Interviewer: One loop of the target carries an aspartate between a lysine and an arginine. What surrounds it, and what are we starting from?

Designer: It belongs to a mostly loop-built site on ryncolin-4-like isoform X1 from Saccostrea cucullata, facing a 64-residue minibinder. Structures and effects on binding alike are a prediction model's estimates, and none has been measured.

Interviewer: The target sequence is: MTTEGGGWTVIQRRIHTGTTIFYRTWKDYKTGFGHAGSDYWLGNDAIHTLSSRSAQELLVELEQFTGAKAYARYSKFAIDDEKNKYKLSISGYSGNAGDGLKYHNGQFFATKDRPGSTNCPITYQGAWWNYSNCYKSNLNGPYHKAASNTYKAIVWIPWKDKTALKSTRMMIRPKK

The starting binder is: MIKIRVYKWDDDGQTKINIIITDLDTGKEYHILINLTKGTAKLVFIDDDDNFKEIDLKDLIKLL

Co-folded model of the target and the binder:
């Protein structure tokens, strides 16, 4: 699926034909859910293991219902272990989607059952590394079958604000 | 018809509980968020007009 050469591990995918519910618990995000060929979350423990074992880069691919595509690439990506609430470390942005993870660097993962101090997972029906104004990206948000304009959706604010996206994919790869 | 789930975890030395009450007829969720270490409790939900609501329950705790 990727044109970036081999070695990519998909950690998240949302597609038009997917039916997986992403408004889920801490345990589900810890262990992973969905299907590798469809809607998918790898699992925070596995993501931590991969990103702590070696330095990782992240590629985020996004698609609008118009067919327009964009990407965000990060030269450094890791999350901490569960005891440190899967804290995000992210830097080295490049791409044409805009930096939808800038304010998420250093933030803790939150789910509806462990919503953190902001309650953002409850407000926006997803799970993410929320910050004080919740998010600039919400890729684990509710799926919409059309380009709805709502913040309770799969969105990447710097690219198309609250316009719901058709598909997303997050992939990591060891640097080098 | 309701469904209740209770989650407890340690958050940097603070004992936290989330009681999630789901109305099975509507699908609406109501959260009681408790910090046992600090003695705080809040009711949190999205109302029928899609508005986020938060009700501080600390006065109720003081009666105990």
């Amino acid at each position: 699926m990727t044109t970036e050469g081999g070695g990519w591990t998909v950690i998240q995918r949302r597609i038009h034909t997917g039916t997986t519910i992403f408004y889920r618990t801490w345990k589900d995000y810890k262990t992973g859910f969905g299907h590798a060929g469809s809607d998918y979350w790898l699992g925070n423990d596995a993501i931590h293991t991969l990103s702590s074992r070696s330095a990782q880069e992240l590629l985020v691919e996004l698609e609008q219902f118009t067919g327009a595509k964009a990407y965000a690439r990060y030269s450094k990506f890791a999350i901490d272990d569960e005891k440190n609430k899967y804290k995000l470390s992210i830097s080295g942005y490049s791409g044409n989607a805009g930096d939808g993870l800038k304010y998420h660097n250093g933030q803790f993962f939150a789910t509806k059952d462990r919503p953190g101090s902001t309650n953002c997972p409850i407000t926006y029906q997803g799970a993410w590394w929320n910050y004080s104004n919740c998010y600039k990206s919400n890729l684990n948000g509710p799926y919409h079958k059309a380009a709805s304009n709502t913040y309770k959706a799969i969105v990447w604010i710097p690219w198309k604000d609250k316009t719901a996206l058709k598909s997303t994919r997050m992939m990591i790869r060891p640097k080098k | 018809m309701i469904k209740i789930r209770v989650y407890k975890w340690d958050d940097d030395g603070q004992t936290k509980i989330n009681i999630i009450i789901t109305d099975l007829d509507t699908g609406k969720e109501y959260h009681i968020l408790i910090n046992l270490t600090k003695g705080t409790a809040k009711l949190v939900f999205i109302d029928d007009d899609d508005n986020f609501k938060e009700i501080d329950l600390k006065d109720l705790i003081k009666l105990l």

How do they meet?

Designer: Through the binder's strands. Its Tyr7, Trp9, Asn18 and Ile20 gather around that aspartate, target Asp113. Binder Glu29 pairs with target Lys112, while Asp11 and Asp12 pair with target Lys85. Each candidate is compared with the baseline, the best design so far.

Interviewer: What comes of the binder swaps Ile46→Leu/Phe52→Lys?

Designer: Predicted affinity rises sharply, making this the baseline. Phe52 lies against target Asn119 and Thr123, whereas Lys52 hydrogen-bonds to the backbone of target Thr118. Position 46 only grazes the target either way, and binder Glu54 gains a hydrogen bond to Asn119. The new polar contacts may help, but neither swap can be credited alone.

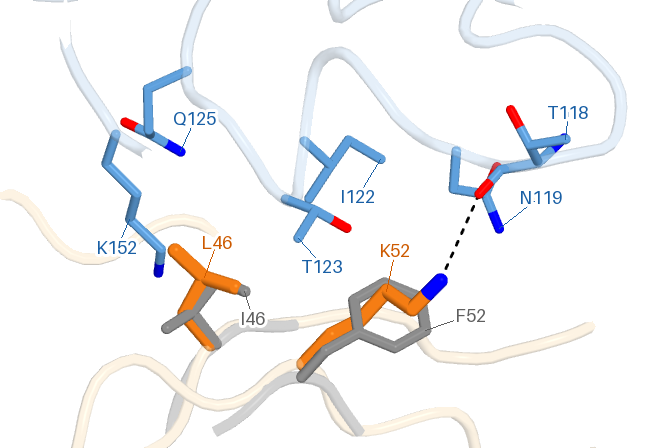
Phe52→Lys and Ile46→Leu near target Thr118, Asn119 and Thr123, with old side chains gray, new ones orange and target residues blue. Throughout, dashed lines are the polar contacts of just the one model drawn; some don't hold up in repeat predictions, and the text doesn't count them.

Interviewer: And Glu29→Trp/Leu46→Asp?

Designer: The pair is predicted to be very damaging, and no reliable pose emerges. Glu29, on the third strand, hydrogen-bonds to target Tyr23 besides pairing with Lys112. Tryptophan cannot supply that charge, though an aspartate near target Ile122 could also be costly.

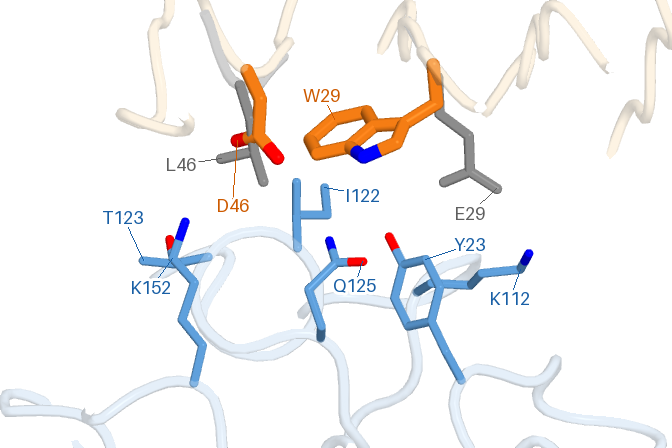
Glu29→Trp and Leu46→Asp laid onto the earlier pose, near target Tyr23, Lys112 and Ile122.

Interviewer: How about Asp11→Leu/Asp50→Gln?

Designer: Predicted binding is greatly reduced. Leu11 rests against target Lys85 and Gly116, but its position's salt bridge goes, as does that of neighboring Asp12. Gln50 keeps the backbone hydrogen bond to target Lys152. Losing the charge pairing at Lys85 is a plausible cause.

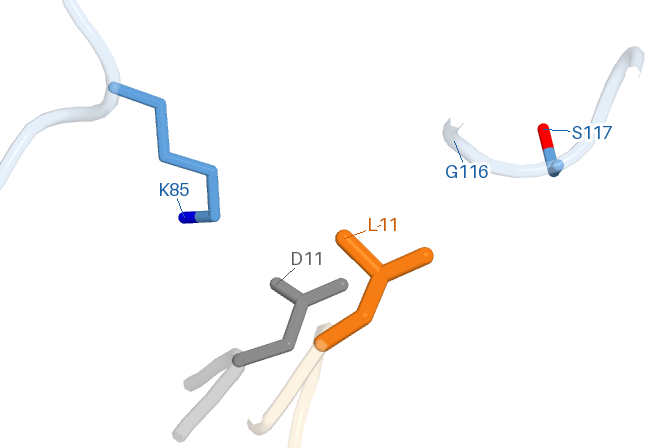
Asp11→Leu beside target Lys85, Gly116 and Ser117.

Interviewer: What about Asp11→Glu/Asp50→Gly/Ile61→Lys?

Designer: The modelled interface improves, and all three swaps enter the baseline. Glu11 retains the salt bridge to target Lys85, and Gly50 the bond to Lys152, which needs no side chain. Position 61, in the binder's helix, has no lasting target contact. These contacts don't explain the gain.

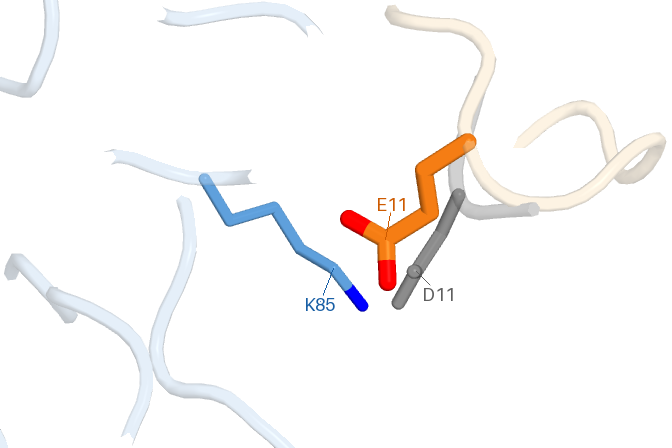
Asp11→Glu beside target Lys85.

Interviewer: Suppose we take Glu11→Asp/Glu29→Gln.

Designer: That candidate is predicted to bind far more weakly, with no dependable placement. Earlier designs dock with Asp11, so suspicion falls on Gln29. It resembles glutamate in shape but cannot form a salt bridge with target Lys112.

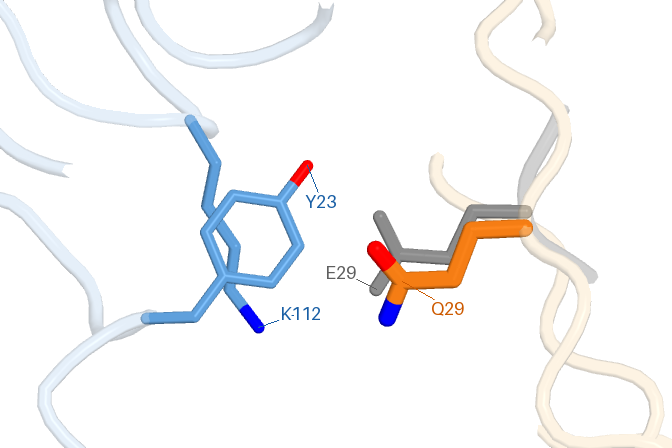
Glu29→Gln near target Tyr23 and Lys112.

Interviewer: What happens with Tyr7→Val/Trp9→Asp?

Designer: Predicted affinity falls steeply, and the pose becomes uncertain. On the first strand, Tyr7 covers target Thr25 and Asp113, while Trp9 leans on Arg114. Both rings disappear and an acid arrives near Asp113, so lost packing and charge repulsion are both possible.

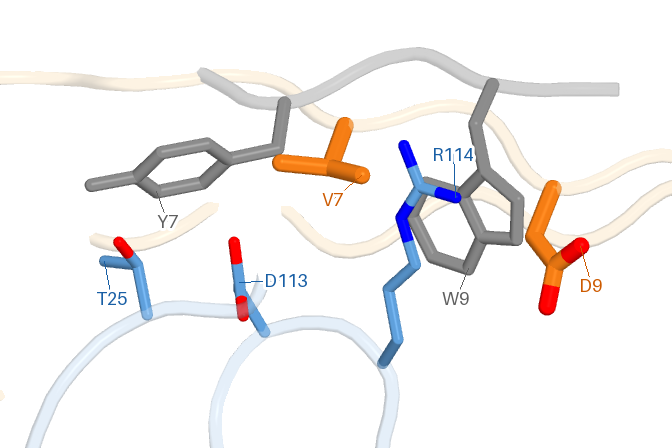
Tyr7→Val and Trp9→Asp near target Thr25, Asp113 and Arg114.

Interviewer: And Tyr7→His/Lys52→His/Glu54→Ser?

Designer: The modelled interface deteriorates badly, leaving no trustworthy arrangement. His7 offers a smaller ring to target Thr25, and the shorter residues at 52 and 54 may not reach target Thr118 and Asn119. Their separate effects are unknown.

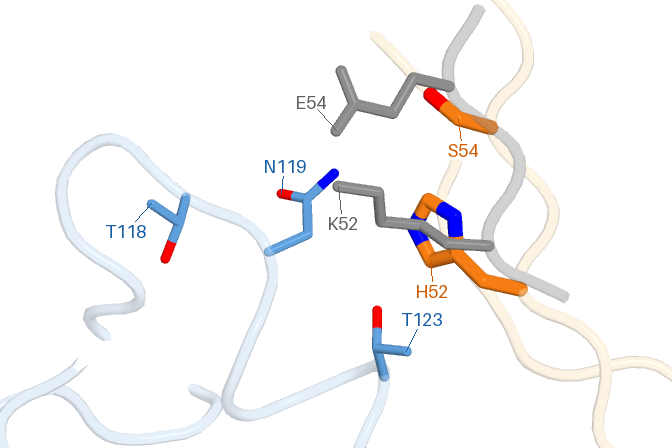
Lys52→His and Glu54→Ser near target Thr118, Asn119 and Thr123.

Interviewer: Where does Trp9→Tyr/His31→Tyr/Leu46→His lead?

Designer: To much weaker predicted binding. Tyr9 still meets target Arg114, Tyr31 trades packing on target Lys112 for a hydrogen bond to Tyr23, and His46 bonds to the backbone of target Thr123. However, binder Asn18 loses its bond to the Lys112 backbone and its packing on Asp113, and binder Arg5 comes close to the like-charged Lys112. The new bonds seem to come at the center's expense.

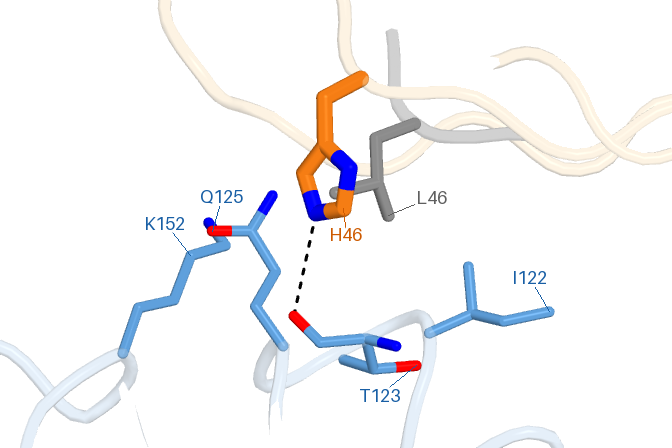
Leu46→His near target Ile122, Thr123, Gln125 and Lys152.

Interviewer: What does Lys42→Leu do?

Designer: It is predicted to be tolerated, with essentially no change, so the baseline stays. Lys42, on the fourth strand, has no consistent target contact, and leucine only brushes target Asn119, presumably too lightly to matter.

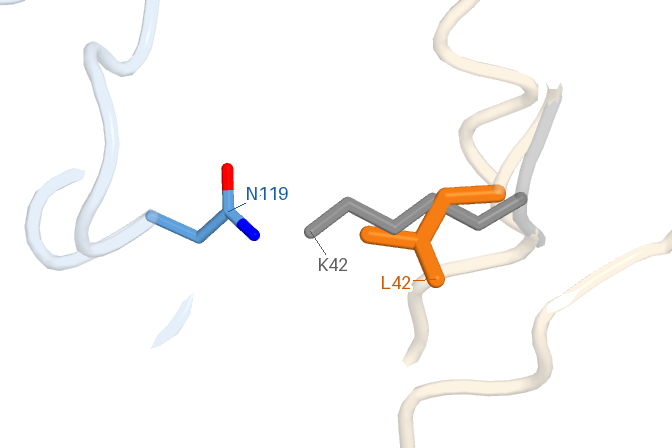
Lys42→Leu near target Asn119.

Interviewer: How does Ile20→Asn/Val44→Ile/Glu54→His fare?

Designer: Predicted binding drops a long way, and the binder finds no convincing position. In the baseline, Ile20 sits against target Asp113, Val44 against Ile122, and Glu54 bonds to Asn119. A more polar residue at 20, extra bulk at 44 or the lost acid at 54 could each contribute.

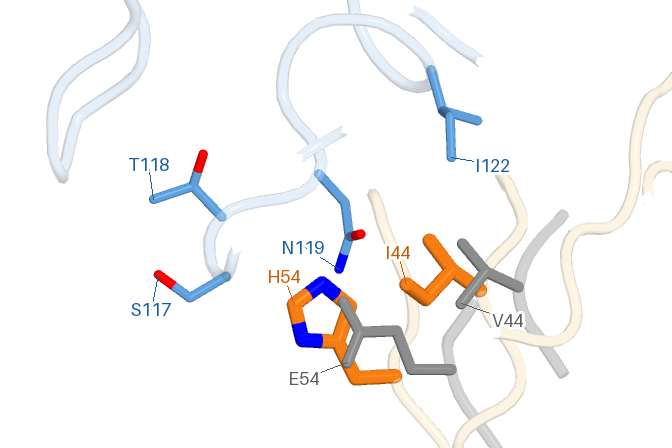
Val44→Ile and Glu54→His near target Asn119 and Ile122.

Interviewer: And Lys52→Leu?

Designer: This swap is predicted to be advantageous and joins the baseline. On the fifth strand, leucine gives up the hydrogen bond to target Thr118 and settles against Asn119 and Ile122, while binder Val44 loses its contact with Ile122. As the only swap, it earns the credit. Its branched, nonpolar side chain probably suits the isoleucine on that target helix.

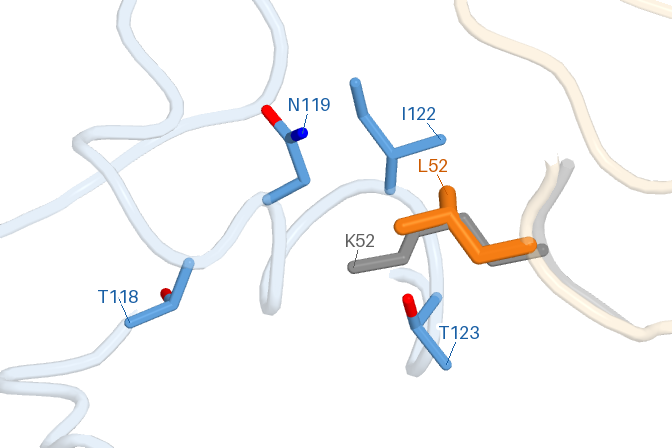
Lys52→Leu among target Thr118, Asn119, Ile122 and Thr123.

Interviewer: What of Tyr7→Lys/Leu33→Glu/Leu52→Ser?

Designer: Predicted affinity falls heavily, with no credible pose. Three packing residues turn charged or polar: Tyr7 at target Thr25 and Asp113, Leu33 at Pro115, and Leu52 at Ile122. Too little nonpolar contact may remain.

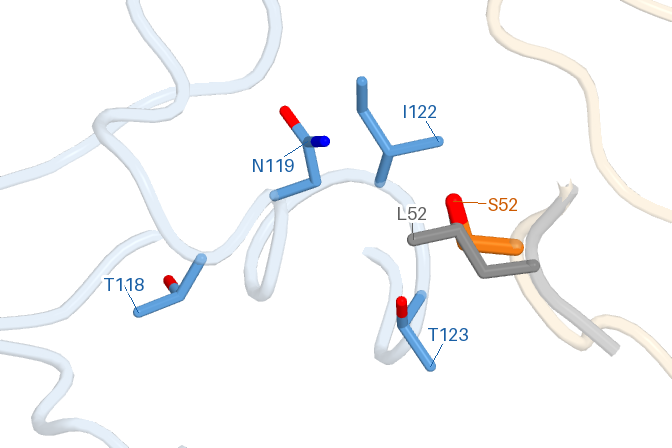
Leu52→Ser laid onto the earlier pose, near target Asn119 and Ile122.

Interviewer: Then Leu33→Met/Leu52→Asn/Glu54→Asp?

Designer: The modelled interface deteriorates markedly. Met33 keeps target Pro115 and adds Ile122, and Asp54 still bonds to Asn119. Asn52 leaves Asn119 and Ile122 to hydrogen-bond with target Thr123, while binder Tyr7 slips off Thr25. Losing the leucine's packing may matter, though other contacts are gained and the cause is unclear.

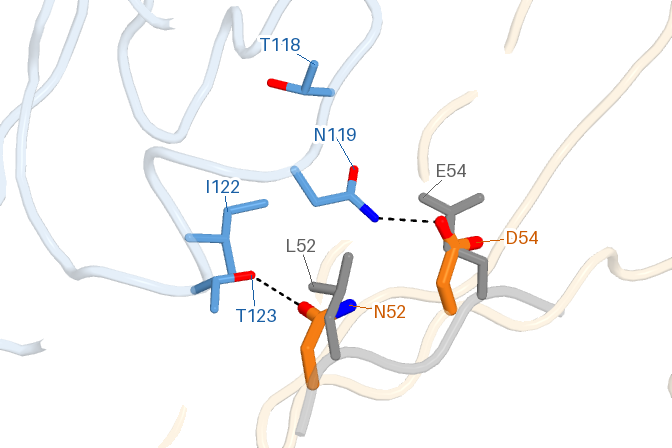
Leu52→Asn and Glu54→Asp near target Asn119, Ile122 and Thr123.

Interviewer: What follows from Gly50→Asp/Lys53→Val/Lys61→Ile?

Designer: Predicted binding is about unchanged, and the baseline stands. Asp50 makes the same backbone bond to target Lys152, and positions 53 and 61 have no persistent target contact. Undoing the earlier swaps at 50 and 61 costs little here, hinting that Glu11 mattered in that trio, without proving it.

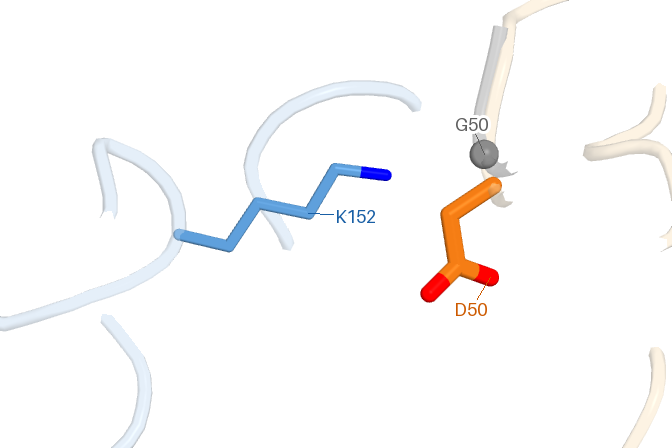
Gly50→Asp beside target Lys152.

Interviewer: And Glu11→Tyr/Leu33→Arg?

Designer: The result is predicted to bind much more weakly. Glu11 only skims target Lys85 in this baseline, whereas Tyr11 spreads over Lys85, Phe108, Gly116 and Ser117. Arg33 stays on target Pro115 and adds hydrogen bonds to Asn119 and the Thr118 backbone. Yet binder Asp12 loses its salt bridge and Tyr7 loses Thr25, so the larger residues may displace more useful contacts.

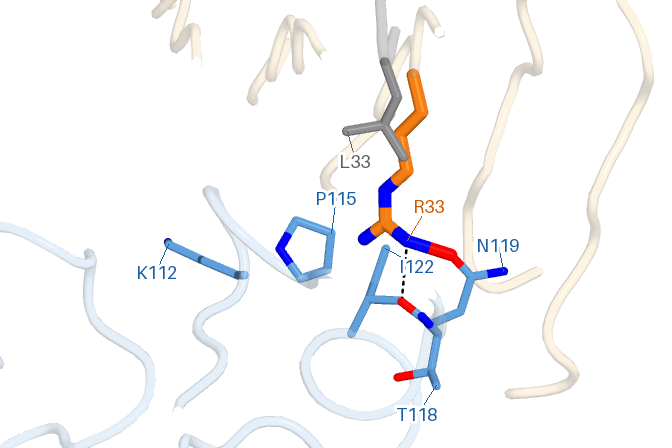
Leu33→Arg near target Pro115, Thr118 and Asn119.

Interviewer: What about Asp12→Met/Leu52→Glu?

Designer: Predicted binding is strongly reduced. Met12, in a binder loop, gives up the salt bridge to target Lys85 and merely grazes Phe108. Glu52 hydrogen-bonds to target Asn119 and Thr123 but leaves Ile122. Either loss could be responsible.

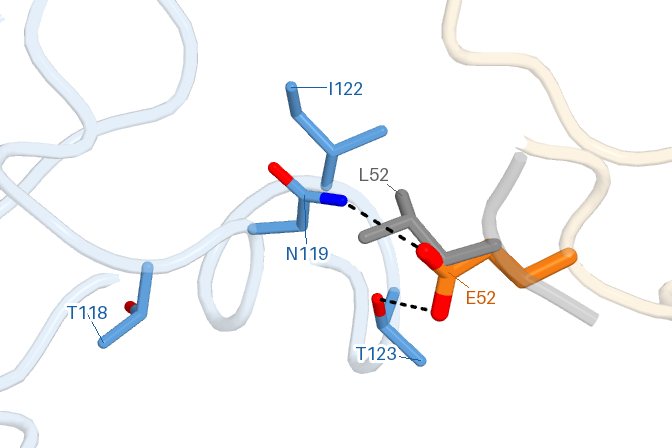
Leu52→Glu near target Asn119, Ile122 and Thr123.

Interviewer: Which design comes out best overall?

Designer: The one carrying Asp11→Glu/Ile46→Leu/Asp50→Gly/Phe52→Leu/Ile61→Lys. It is predicted to bind far more tightly than the start, with a confidently modelled interface.

Its sequence is: MIKIRVYKWDEDGQTKINIIITDLDTGKEYHILINLTKGTAKLVFLDDDGNLKEIDLKDLKKLL

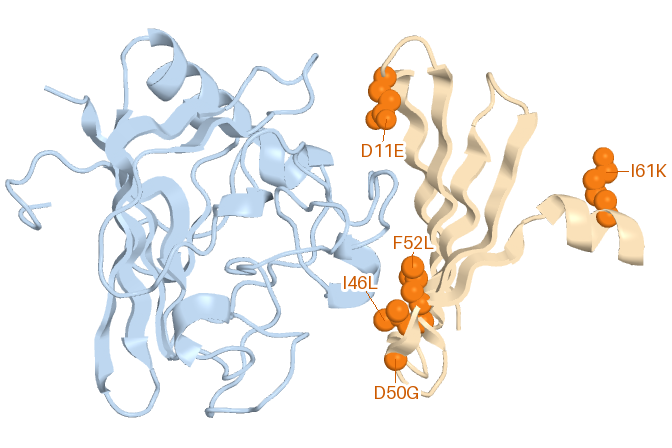
The whole final complex, with the target pale blue, the binder pale orange and side chains that differ from the start as orange spheres.

Interviewer: So what does this target want from a binder?

Designer: The predictions favor packing around its central loop, flanked by acids. Binder Tyr7 and Ile20 cover target Asp113, Trp9 meets Arg114, Leu33 meets Pro115, and Asn18 hydrogen-bonds to the loop's backbone. Acids are favored at 29, for target Lys112 and Tyr23, and at 11 and 12, near Lys85. Binder His31 and Leu52 cover target Ile122, with Glu54 bonding to Asn119. Leucine over lysine at 52 is the clearest preference, since most others are inferred from combined swaps. Positions 42, 50, 53 and 61 appear more forgiving.

The predictions argue against neutralizing the acids at 11, 12 and 29, shrinking the first strand's aromatic rings, or trading established packing for extra hydrogen bonds.